# Designing a minibinder against UPF0758 protein Veis_1654

The target is UPF0758 protein Veis_1654, from Pseudomonadota.

Target sequence: MALKDLPADAQPREKLLARGPATLADAELLAILLRTGIMGKGVLQMAQELLDPPGVDAATGQPTGGFGGIAGLLHASAADLERIKGLGPAKRAELVAVLELARRALAQQLRECAVFDTPDAVKHYLQLQLAAKGHEVFAVLFLDNQNRLLAMEELFRGTLTQTSVYPREVVLHALHHRAAAVVLAHNHPSGSVQPSRADEALTQTLKSTLALVDVRVLDHVIVAPGQALSMAEMGLL

Starting binder sequence: SPRFFIFHFDPNGRFVSVTFEDDGDDDDDDDDVLIELILRALDYLERAKDDEERAAAASAVRFLARRYRRRRRR

This is the structural model for those sequences.
Amino acid sequence: MALKDLPADAQPREKLLARGPATLADAELLAILLRTGIMGKGVLQMAQELLDPPGVDAATGQPTGGFGGIAGLLHASAADLERIKGLGPAKRAELVAVLELARRALAQQLRECAVFDTPDAVKHYLQLQLAAKGHEVFAVLFLDNQNRLLAMEELFRGTLTQTSVYPREVVLHALHHRAAAVVLAHNHPSGSVQPSRADEALTQTLKSTLALVDVRVLDHVIVAPGQALSMAEMGLL
Amino acid sequence: SPRFFIFHFDPNGRFVSVTFEDDGDDDDDDDDVLIELILRALDYLERAKDDEERAAAASAVRFLARRYRRRRRR
């Protein structure tokens, strides 16, 4: 029986079973998770719309469109998904759970095998961990002599100012984790990744303090939805 | 044998130095104790009132940190 002889809602699942998951488009994989569409819209169309570019309704200022591919969807919260017609509580919960498992699997793989020796490797990890948070968070990656991740700690939650992060707390965690180096990180929920004067001042304070205990600051990475900036690449370290 | 670090202050209450007094083997120091002493020296660094006190506190941090790192060679 050919795939096109099946009901539209069954085709992605049967294609996966017959040909393997690598043969499916992203929308086809999402359609399997959603299982069914709604009146007037098949499940594949519903899945495709989740992947469409995001937008804003000019009249209301409210979010519209999709989430900008799988990468954008990974950063969506349960609240972000509430606006999607046909995505009821059960489907939202299932989708959020699968995306969270994917985030954890990526983080675990990077943690166990990763060498954070380039800004791009660090940026990708930090986008997974921090970009979708609704509040500003300051975090530190603790690395060994080979730039392997020992731990990631969120040390401050709230508006980041020059005095928001106490250097002694960073030193405490660096010593406990036996870190040789750190990467500093925080997110900007506003979407801009440009370093503030406070970000630069905090970076220099932490760099000079951690140098006293022989811990190198390799970078300070600022993340936002879909963006990351390395202060080291900008010459600001 | 007892092992202890002594924090020294001048008559005005300003931090001067930290010294180590040990008449025995120094491989028994508790890692948590050394970390606490490093953090205490950092507190003096942060609260230093002039450049002399700041330099003394920074030297104390480095001294304690080097002792801590020597114990954790791996």
């Amino acid at each position: 029986m050919a795939l096109k002889d099946l009901p539209a809602d069954a085709q992605p699942r049967e294609k996966l079973l017959a040909r393997g998951p690598a043969t499916l488009a992203d929308a086809e994989l999402l359609a399997i998770l959603l299982r069914t569409g709604i009146m007037g819209k098949g499940v594949l169309q519903m899945a495709q719309e989740l992947l469409d570019p995001p937008g804003v309704d000019a009249a209301t200022g409210q979010p519209t469109g999709g989430f900008g591919g799988i990468a954008g969807l990974l950063h969506a919260s349960a609240a972000d998904l509430e606006r999607i017609k046909g995505l009821g509580p059960a489907k939202r919960a299932e989708l959020v759970a699968v995306l969270e498992l994917a985030r954890r699997a990526l983080a675990q793989q990077l943690r166990e095998c990763a060498v954070f020796d380039t800004p791009d490797a660090v940026k990708h990890y930090l986008q997974l961990q921090l970009a979708a948070k609704g509040h500003e968070v300051f975090a530190v990656l603790f690395l060994d002599n080979q730039n392997r991740l020992l731990a990631m700690e969120e040390l401050f939650r709230g508006t980041l100012t020059q005095t928001s992060v106490y250097p002694r707390e960073v030193v405490l965690h660096a010593l406990h984790h036996r870190a040789a180096a750190v990467v500093l990180a925080h997110n900007h929920p506003s979407g801009s990744v440009q370093p503030s004067r406070a970000d630069e001042a905090l970076t220099q304070t932490l760099k000079s303090t951690l140098a006293l205990v022989d811990v190198r600051v390799l970078d300070h990475v600022i993340v936002a939805p879909g963006q990351a900036l390395s202060m080291a690449e900008m010459g600001l370290l | 044998s007892p092992r202890f670090f002594i924090f020294h202050f001048d008559p005005n209450g300003r931090f001067v130095s930290v010294t180590f007094e040990d008449d025995g083997d120094d491989d028994d120091d508790d890692d948590d104790v050394l970390i606490e002493l490093i953090l205490r020296a950092l507190d003096y660094l942060e609260r230093a009132k002039d450049d002399e006190e700041r330099a003394a506190a920074a030297s104390a941090v480095r001294f304690l940190a080097r002792r801590y790192r020597r114990r954790r060679r791996r």

All structures and changes in binding here are computed rather than measured, with each outcome reflecting how a structure prediction model rates the variant's interface.

## The nonpolar patch and its borders

Round 1. What happens with L39A and V61E? Binder Leu39, in the first helix, rests against the target's Arg168, Val171 and Leu172, while Val61, in the second, meets target Leu212.

Prediction: The variant scores far below the baseline, here the starting design, and cannot be placed reliably on the target. Alanine removes most of a nonpolar side chain and glutamate puts charge beside a leucine, so either could be responsible.

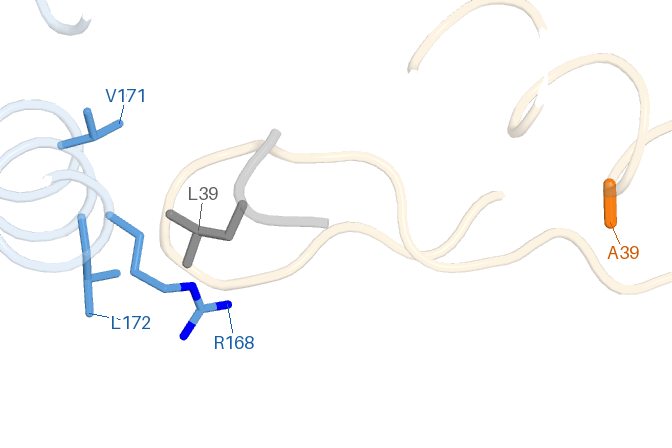
L39A, laid onto the earlier design's pose, with the old side chain gray, the new one orange and target Arg168, Val171 and Leu172 blue. The close-ups each come from a single predicted structure, whose polar contacts are dashed; some don't hold up in repeat predictions, and the text doesn't count them.

Round 2. How do P11E and L39Q fare? Binder Pro11 lies in a loop without lasting target contact, and Leu39 has the same three partners.

Prediction: The calculation disfavors the pair and finds no dependable binding arrangement. Glutamine is close to leucine in size, but its polar amide probably suits the target's Val171 and Leu172 poorly. Losing the proline may also matter.

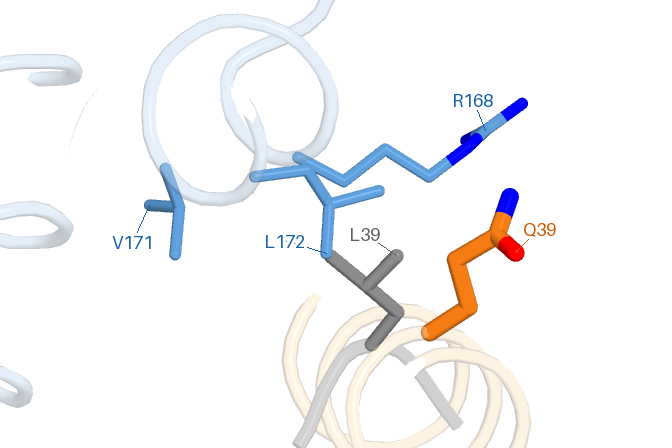
L39Q beside target Arg168, Val171 and Leu172.

Round 3. What if D32E and R69K preserve both charges? Binder Asp32 only grazes target His176, while Arg69, in the second helix, forms a salt bridge with target Asp214.

Prediction: The result is about level with the baseline, which stays. Glu32 hydrogen-bonds to His176, and Lys69 trades the salt bridge for hydrogen bonds to the target backbone at Val213 and Asp214. Binder Leu39 loses touch with target Val171. The gains and losses may cancel.

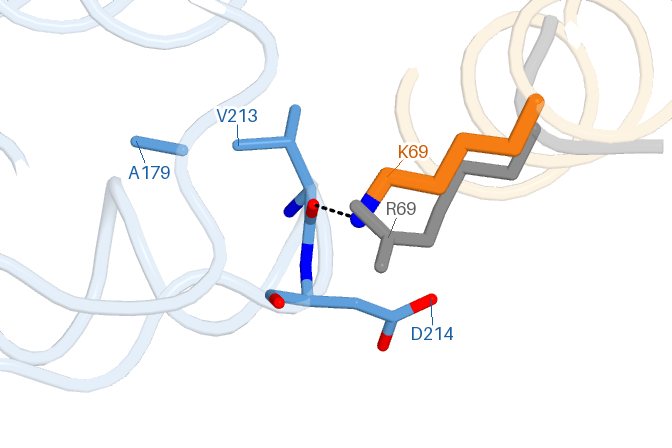
R69K with target Ala179, Val213 and Asp214.

Round 4. What comes of I35D with A65W? Binder Ile35, in the first helix, leans on target Leu175, and Ala65, in the second, on target Val213.

Prediction: The score is little changed, and neither replacement is kept. Asp35 hardly reaches Leu175, but Trp65 spans Leu175, Val213 and Asp214, hydrogen-bonding to the last. Binder Leu39 loses target Val171, and binder Tyr68 loses its hydrogen bond to the Leu175 backbone. The large ring may compensate for these losses.

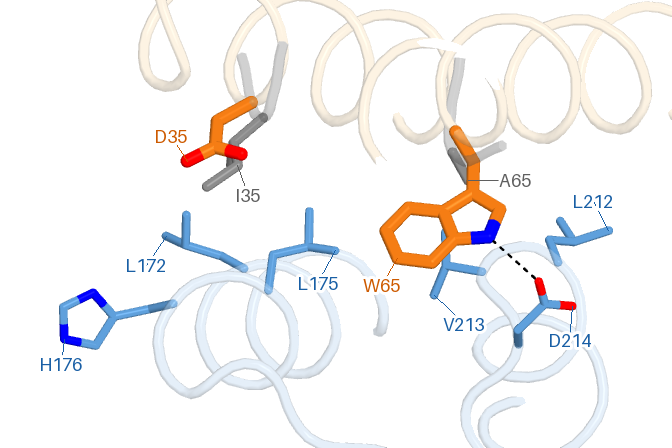
A65W and I35D among target Leu172, Leu175, His176, Leu212, Val213 and Asp214.

Round 5. Where do I38L and R62S lead? Binder Ile38, in the first helix, contacts target Leu175, and Arg62, in the second, lies along target Leu212.

Prediction: This pair scores below the baseline, with its placement uncertain. Leucine branches differently from isoleucine, and serine lacks the long carbon stretch that lets arginine cover a nonpolar neighbor. Either change could spoil the fit.

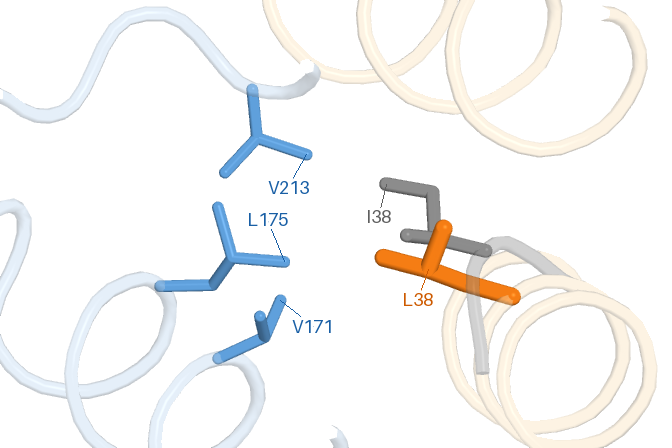
I38L near target Val171, Leu175 and Val213.

## The binder's body and the contacts around target Leu175

Round 6. Do F4R and F63M matter? Binder Phe4 is in a loop and Phe63 in the second helix, and neither has a consistent target partner.

Prediction: The calculation favors this variant, and both replacements enter the baseline. Neither new residue engages the target, so their contacts do not explain the gain.

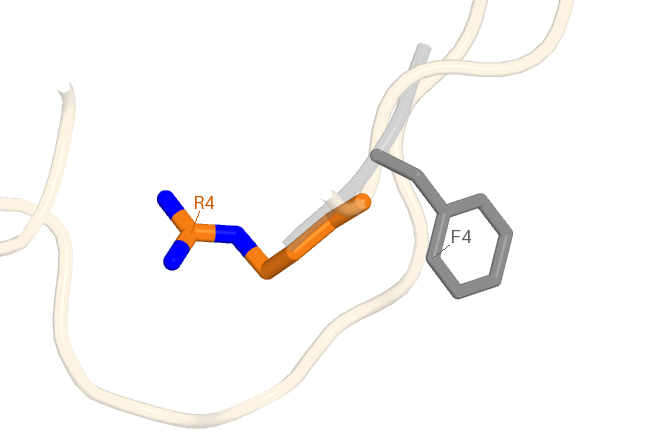
F4R, with no target residue close enough to draw.

Round 7. What follows from L39W and R72Q? Binder Leu39 touches target Arg168, Val171 and Leu172, while Arg72, in the second helix, lies against the like-charged target Arg178.

Prediction: The variant falls below the baseline. Gln72 hydrogen-bonds to Arg178, and Trp39 keeps Arg168 and Leu172 but not Val171. Binder Leu42 and Glu46 gain contacts with Arg168, whereas binder Asp31 loses a salt bridge to Arg178 and Ile35 leaves target Leu175. The bulky tryptophan may shift the first helix, outweighing any relief of repulsion.

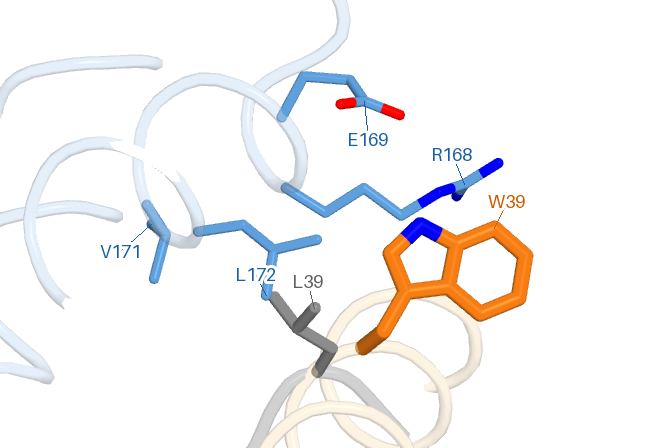
L39W with target Arg168, Glu169, Val171 and Leu172.

Round 8. How does the binder respond to E36R and Y68L? Its Glu36, in the first helix, has no regular target contact. Tyr68, in the second, touches target Leu175 and Arg178 and hydrogen-bonds to the Leu175 backbone.

Prediction: The pair scores above the baseline and is carried forward. Arg36 has no partner either. Leu68 keeps the nonpolar contact with Leu175, and binder Arg72 takes over the backbone hydrogen bond. The smaller leucine may give Arg72 room, though E36R could contribute indirectly.

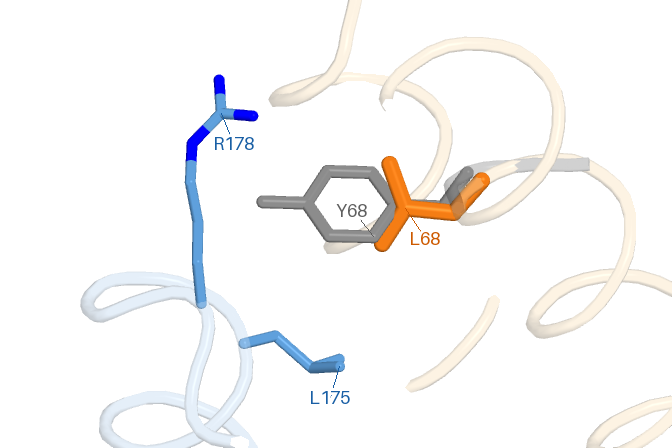
Y68L next to target Leu175 and Arg178.

Round 9. What about R62M together with L68S? Binder Arg62 covers target Leu212, and Leu68 covers target Leu175.

Prediction: The calculation strongly disfavors the combination. Met62 still meets Leu212, but Ser68 holds no contact with the target. Uncovering Leu175 is a likely cost, though the loss of charge at binder position 62 may count too.

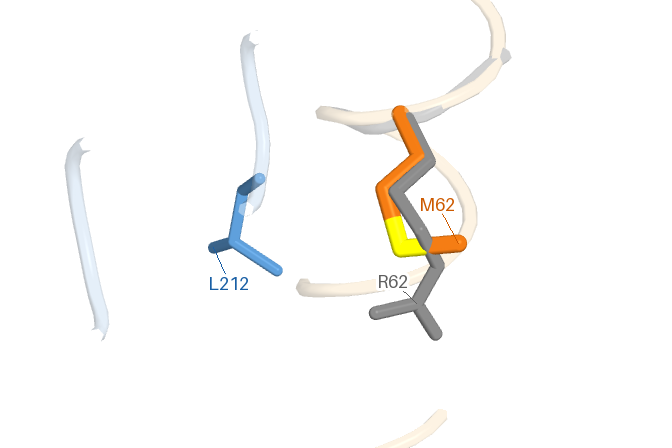
R62M against target Leu212.

Round 10. What do E46L and L68Y do? Binder Glu46, in the first helix, has no stable partner in this baseline, and Leu68 sits against target Leu175.

Prediction: This variant scores below the baseline. Leu46 merely brushes target Pro167. Tyr68 regains target Arg178 and the hydrogen bond to the Leu175 backbone, which binder Arg72 loses. Binder Asp43 and Arg69 add contacts, but Arg71 nears the like-charged Arg178. Together with round 8, this suggests leucine suits position 68 better than tyrosine, although neither round isolates it.

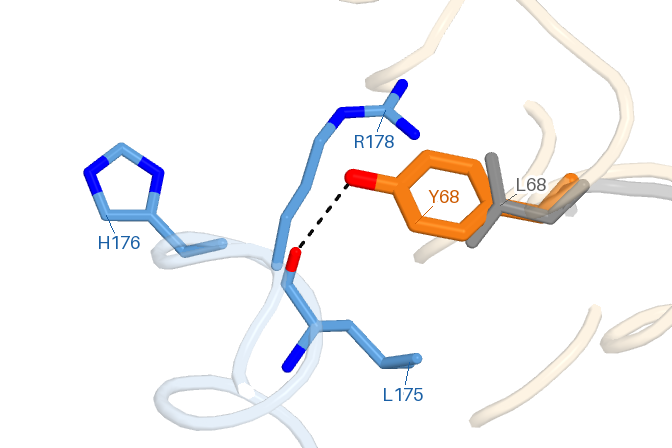
L68Y with target Leu175, His176 and Arg178.

Round 11. Is there an effect from S17G and K49E? Binder Ser17 is in the second strand and Lys49 in a loop, both without persistent target contacts.

Prediction: The variant roughly ties with the baseline and is not kept. Both positions remain out of contact, which may be why added flexibility and a reversed charge make little difference.

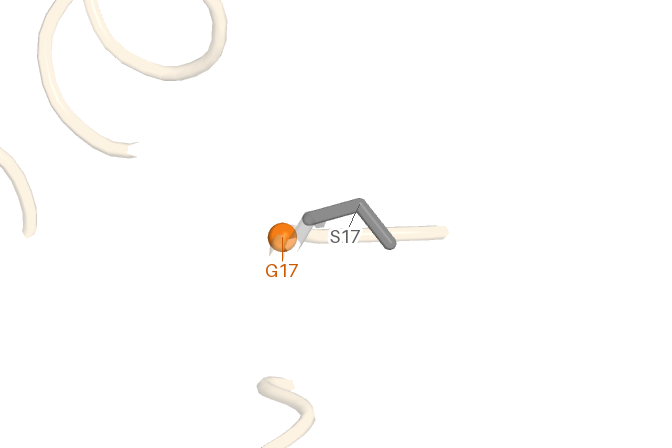
S17G, with no target residue near enough to show.

## The two helices and their charged neighbors

Round 12. How do R62F and R69E play out? Binder Arg62 lies along target Leu212, and Arg69 makes the salt bridge with target Asp214.

Prediction: The score drops far below the baseline. Phe62 only skims Leu212, and Glu69 sets a negative charge beside Asp214. Repulsion is a plausible cause, since lysine was tolerated here in round 3, but the rigid ring may also fit poorly.

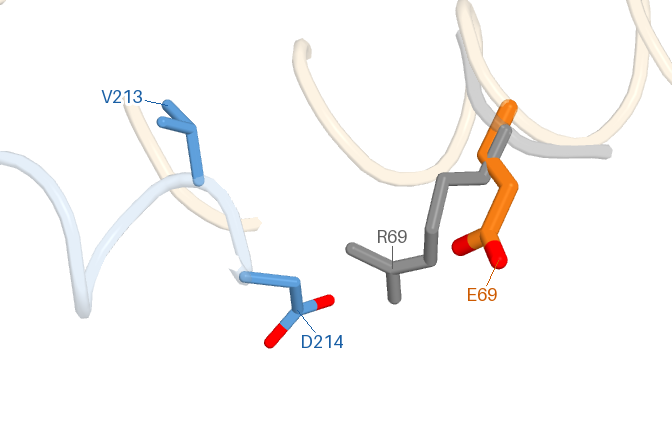
R69E near target Val213 and Asp214.

Round 13. What results from R36K, I38L and A65V? Binder Arg36 has no target partner, Ile38 touches target Leu175, and Ala65 touches target Val213.

Prediction: These conservative replacements are heavily disfavored, and the model cannot settle on a bound position. I38L is a suspect, having also appeared in round 5. Size alone is unlikely to explain trouble at position 65, which accepted tryptophan, but valine's branching near the backbone suits helices poorly.

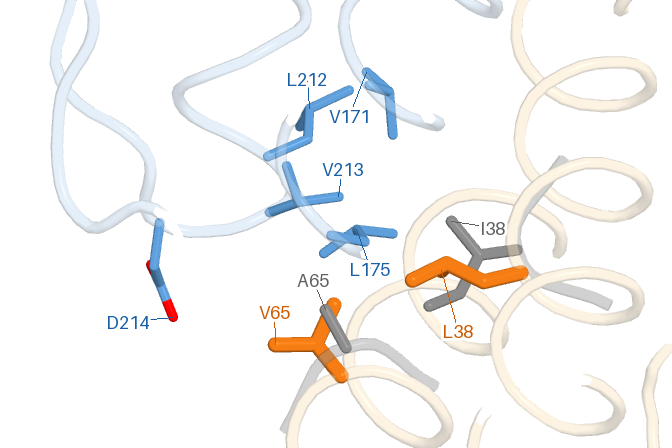
I38L and A65V among target Val171, Leu175, Leu212, Val213 and Asp214.

Round 14. What happens when I35W, I38V and E46K all alter the first helix? Binder Ile35 and Ile38 share target Leu175, while Glu46 lacks a firm contact.

Prediction: The trio scores far below the baseline, without a trustworthy docked structure. Enlarging one isoleucine and shortening the other may disrupt the fit around Leu175. Lys46 also adds positive charge in the vicinity of target Arg168.

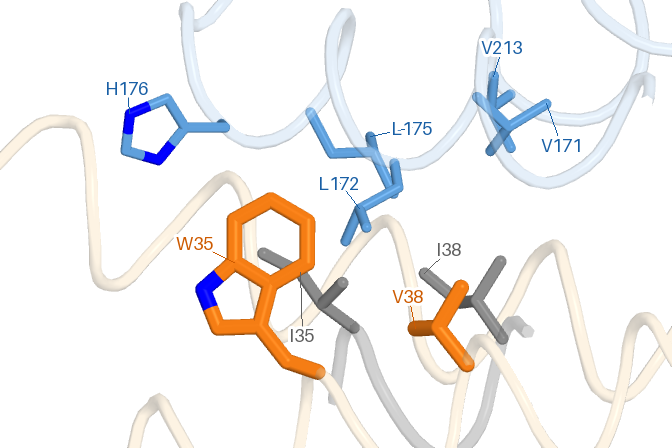
I35W and I38V with target Val171, Leu172, Leu175, His176 and Val213.

Round 15. What is the effect of D10N, F20P and D43G? Binder Asp10, in a loop, and Phe20, in the second strand, make no sustained target contact. Asp43, in the first helix, forms a salt bridge with target Arg168.

Prediction: The variant comes out above the baseline, and all three replacements are kept. Asn10 and Pro20 stay out of contact, and Gly43 scarcely meets Arg168. Binder Leu42 now lies against that arginine, and Glu46 forms a salt bridge with it. Removing the aspartate may let Arg168 settle against these neighbors, but no single replacement can be credited.

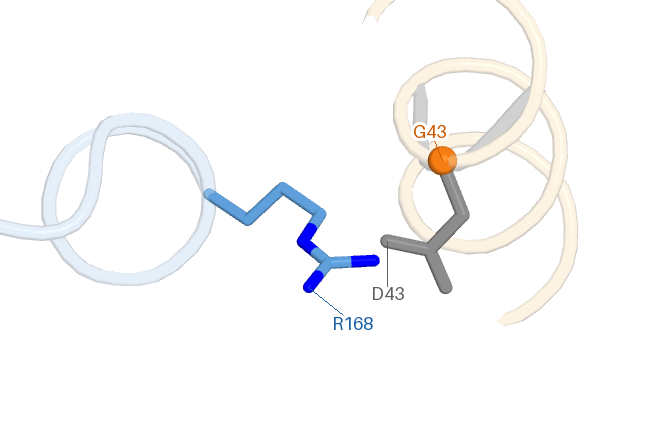
D43G beside target Arg168.

Round 16. How do G43P, E46L and L68R compare with this baseline? Binder Gly43 grazes target Arg168, Glu46 pairs with its charge, and Leu68 contacts target Leu175.

Prediction: The calculation disfavors them by a wide margin and leaves the binder's position unresolved. Proline may distort the first helix, Leu46 cannot make the salt bridge, and Arg68 brings charge to a nonpolar contact near target Arg178.

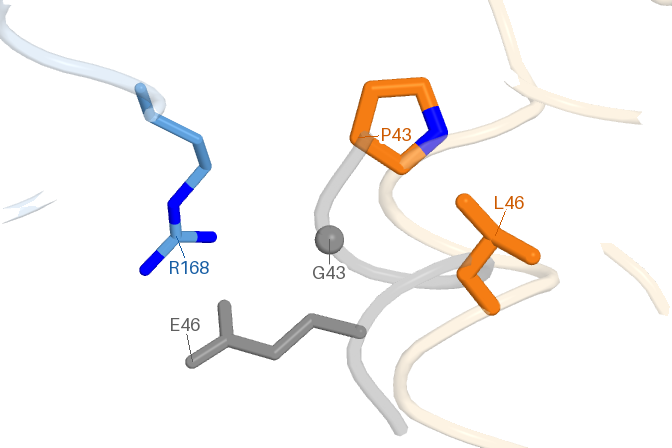
E46L and G43P, laid onto the earlier design's pose, with target Arg168.

Round 17. What do A65Q and R72M bring? Binder Ala65 meets target Val213, while Arg72 lies against target Arg178 and hydrogen-bonds to the backbone of target Leu175.

Prediction: The pair scores far below the baseline. Gln65 keeps Val213 and hydrogen-bonds to its backbone. Met72 still touches Arg178, but its side chain cannot donate the bond to Leu175. That bond may be worth more than relieving the repulsion, though burying a polar glutamine could also be costly.

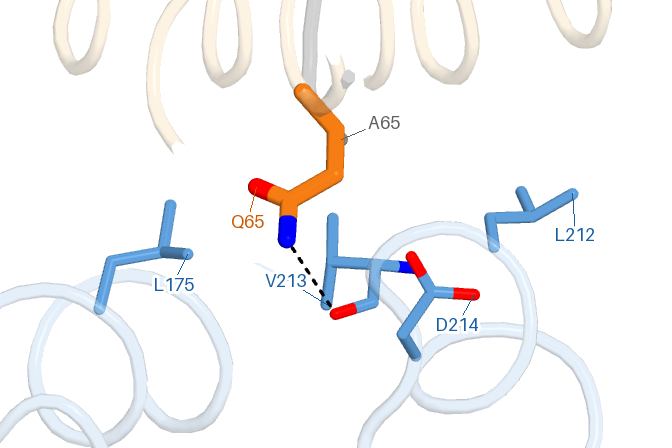
A65Q with target Leu175, Leu212, Val213 and Asp214.

## What this target wants from a binder

The best design comes from round 15 and carries F4R, D10N, F20P, E36R, D43G, F63M and Y68L. It scores far above the start, and its interface is predicted with confidence.

Final binder sequence: SPRRFIFHFNPNGRFVSVTPEDDGDDDDDDDDVLIRLILRALGYLERAKDDEERAAAASAVRMLARRLRRRRRR

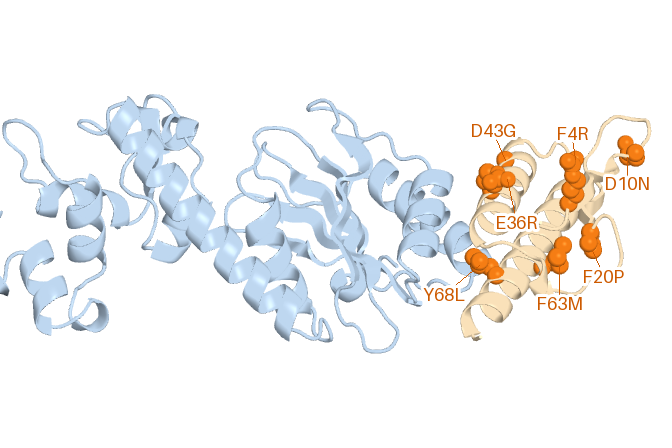
The whole final complex, with the target pale blue, the binder pale orange and side chains that differ from the start as orange spheres.

The predictions favor two binder helices covering a nonpolar patch on the target's helices. Binder Ile35, Ile38 and Leu68 gather around target Leu175, while Leu39 and Leu42 cover target Arg168, Val171 and Leu172. Binder Val61 and the long side chain of Arg62 meet target Leu212, and Ala65 meets Val213, although tryptophan is tolerated at 65 alongside I35D.

At the edges, they favor complementary charges: binder Asp31 with target Arg178, Glu46 with target Arg168, and Arg69, or perhaps lysine, with target Asp214. Binder Arg72 appears worth keeping despite the nearby Arg178, and it bonds to the Leu175 backbone in the best design. The salt bridge from binder position 43 appears dispensable.

Every variant that replaces binder Leu39, Ile38, Arg62 or Arg72 is disfavored, even when the chemistry is similar. The predictions also argue against serine or arginine at 68, negative charge at 69 and proline at 43. Because replacements always come in groups, these preferences for individual positions remain inferences.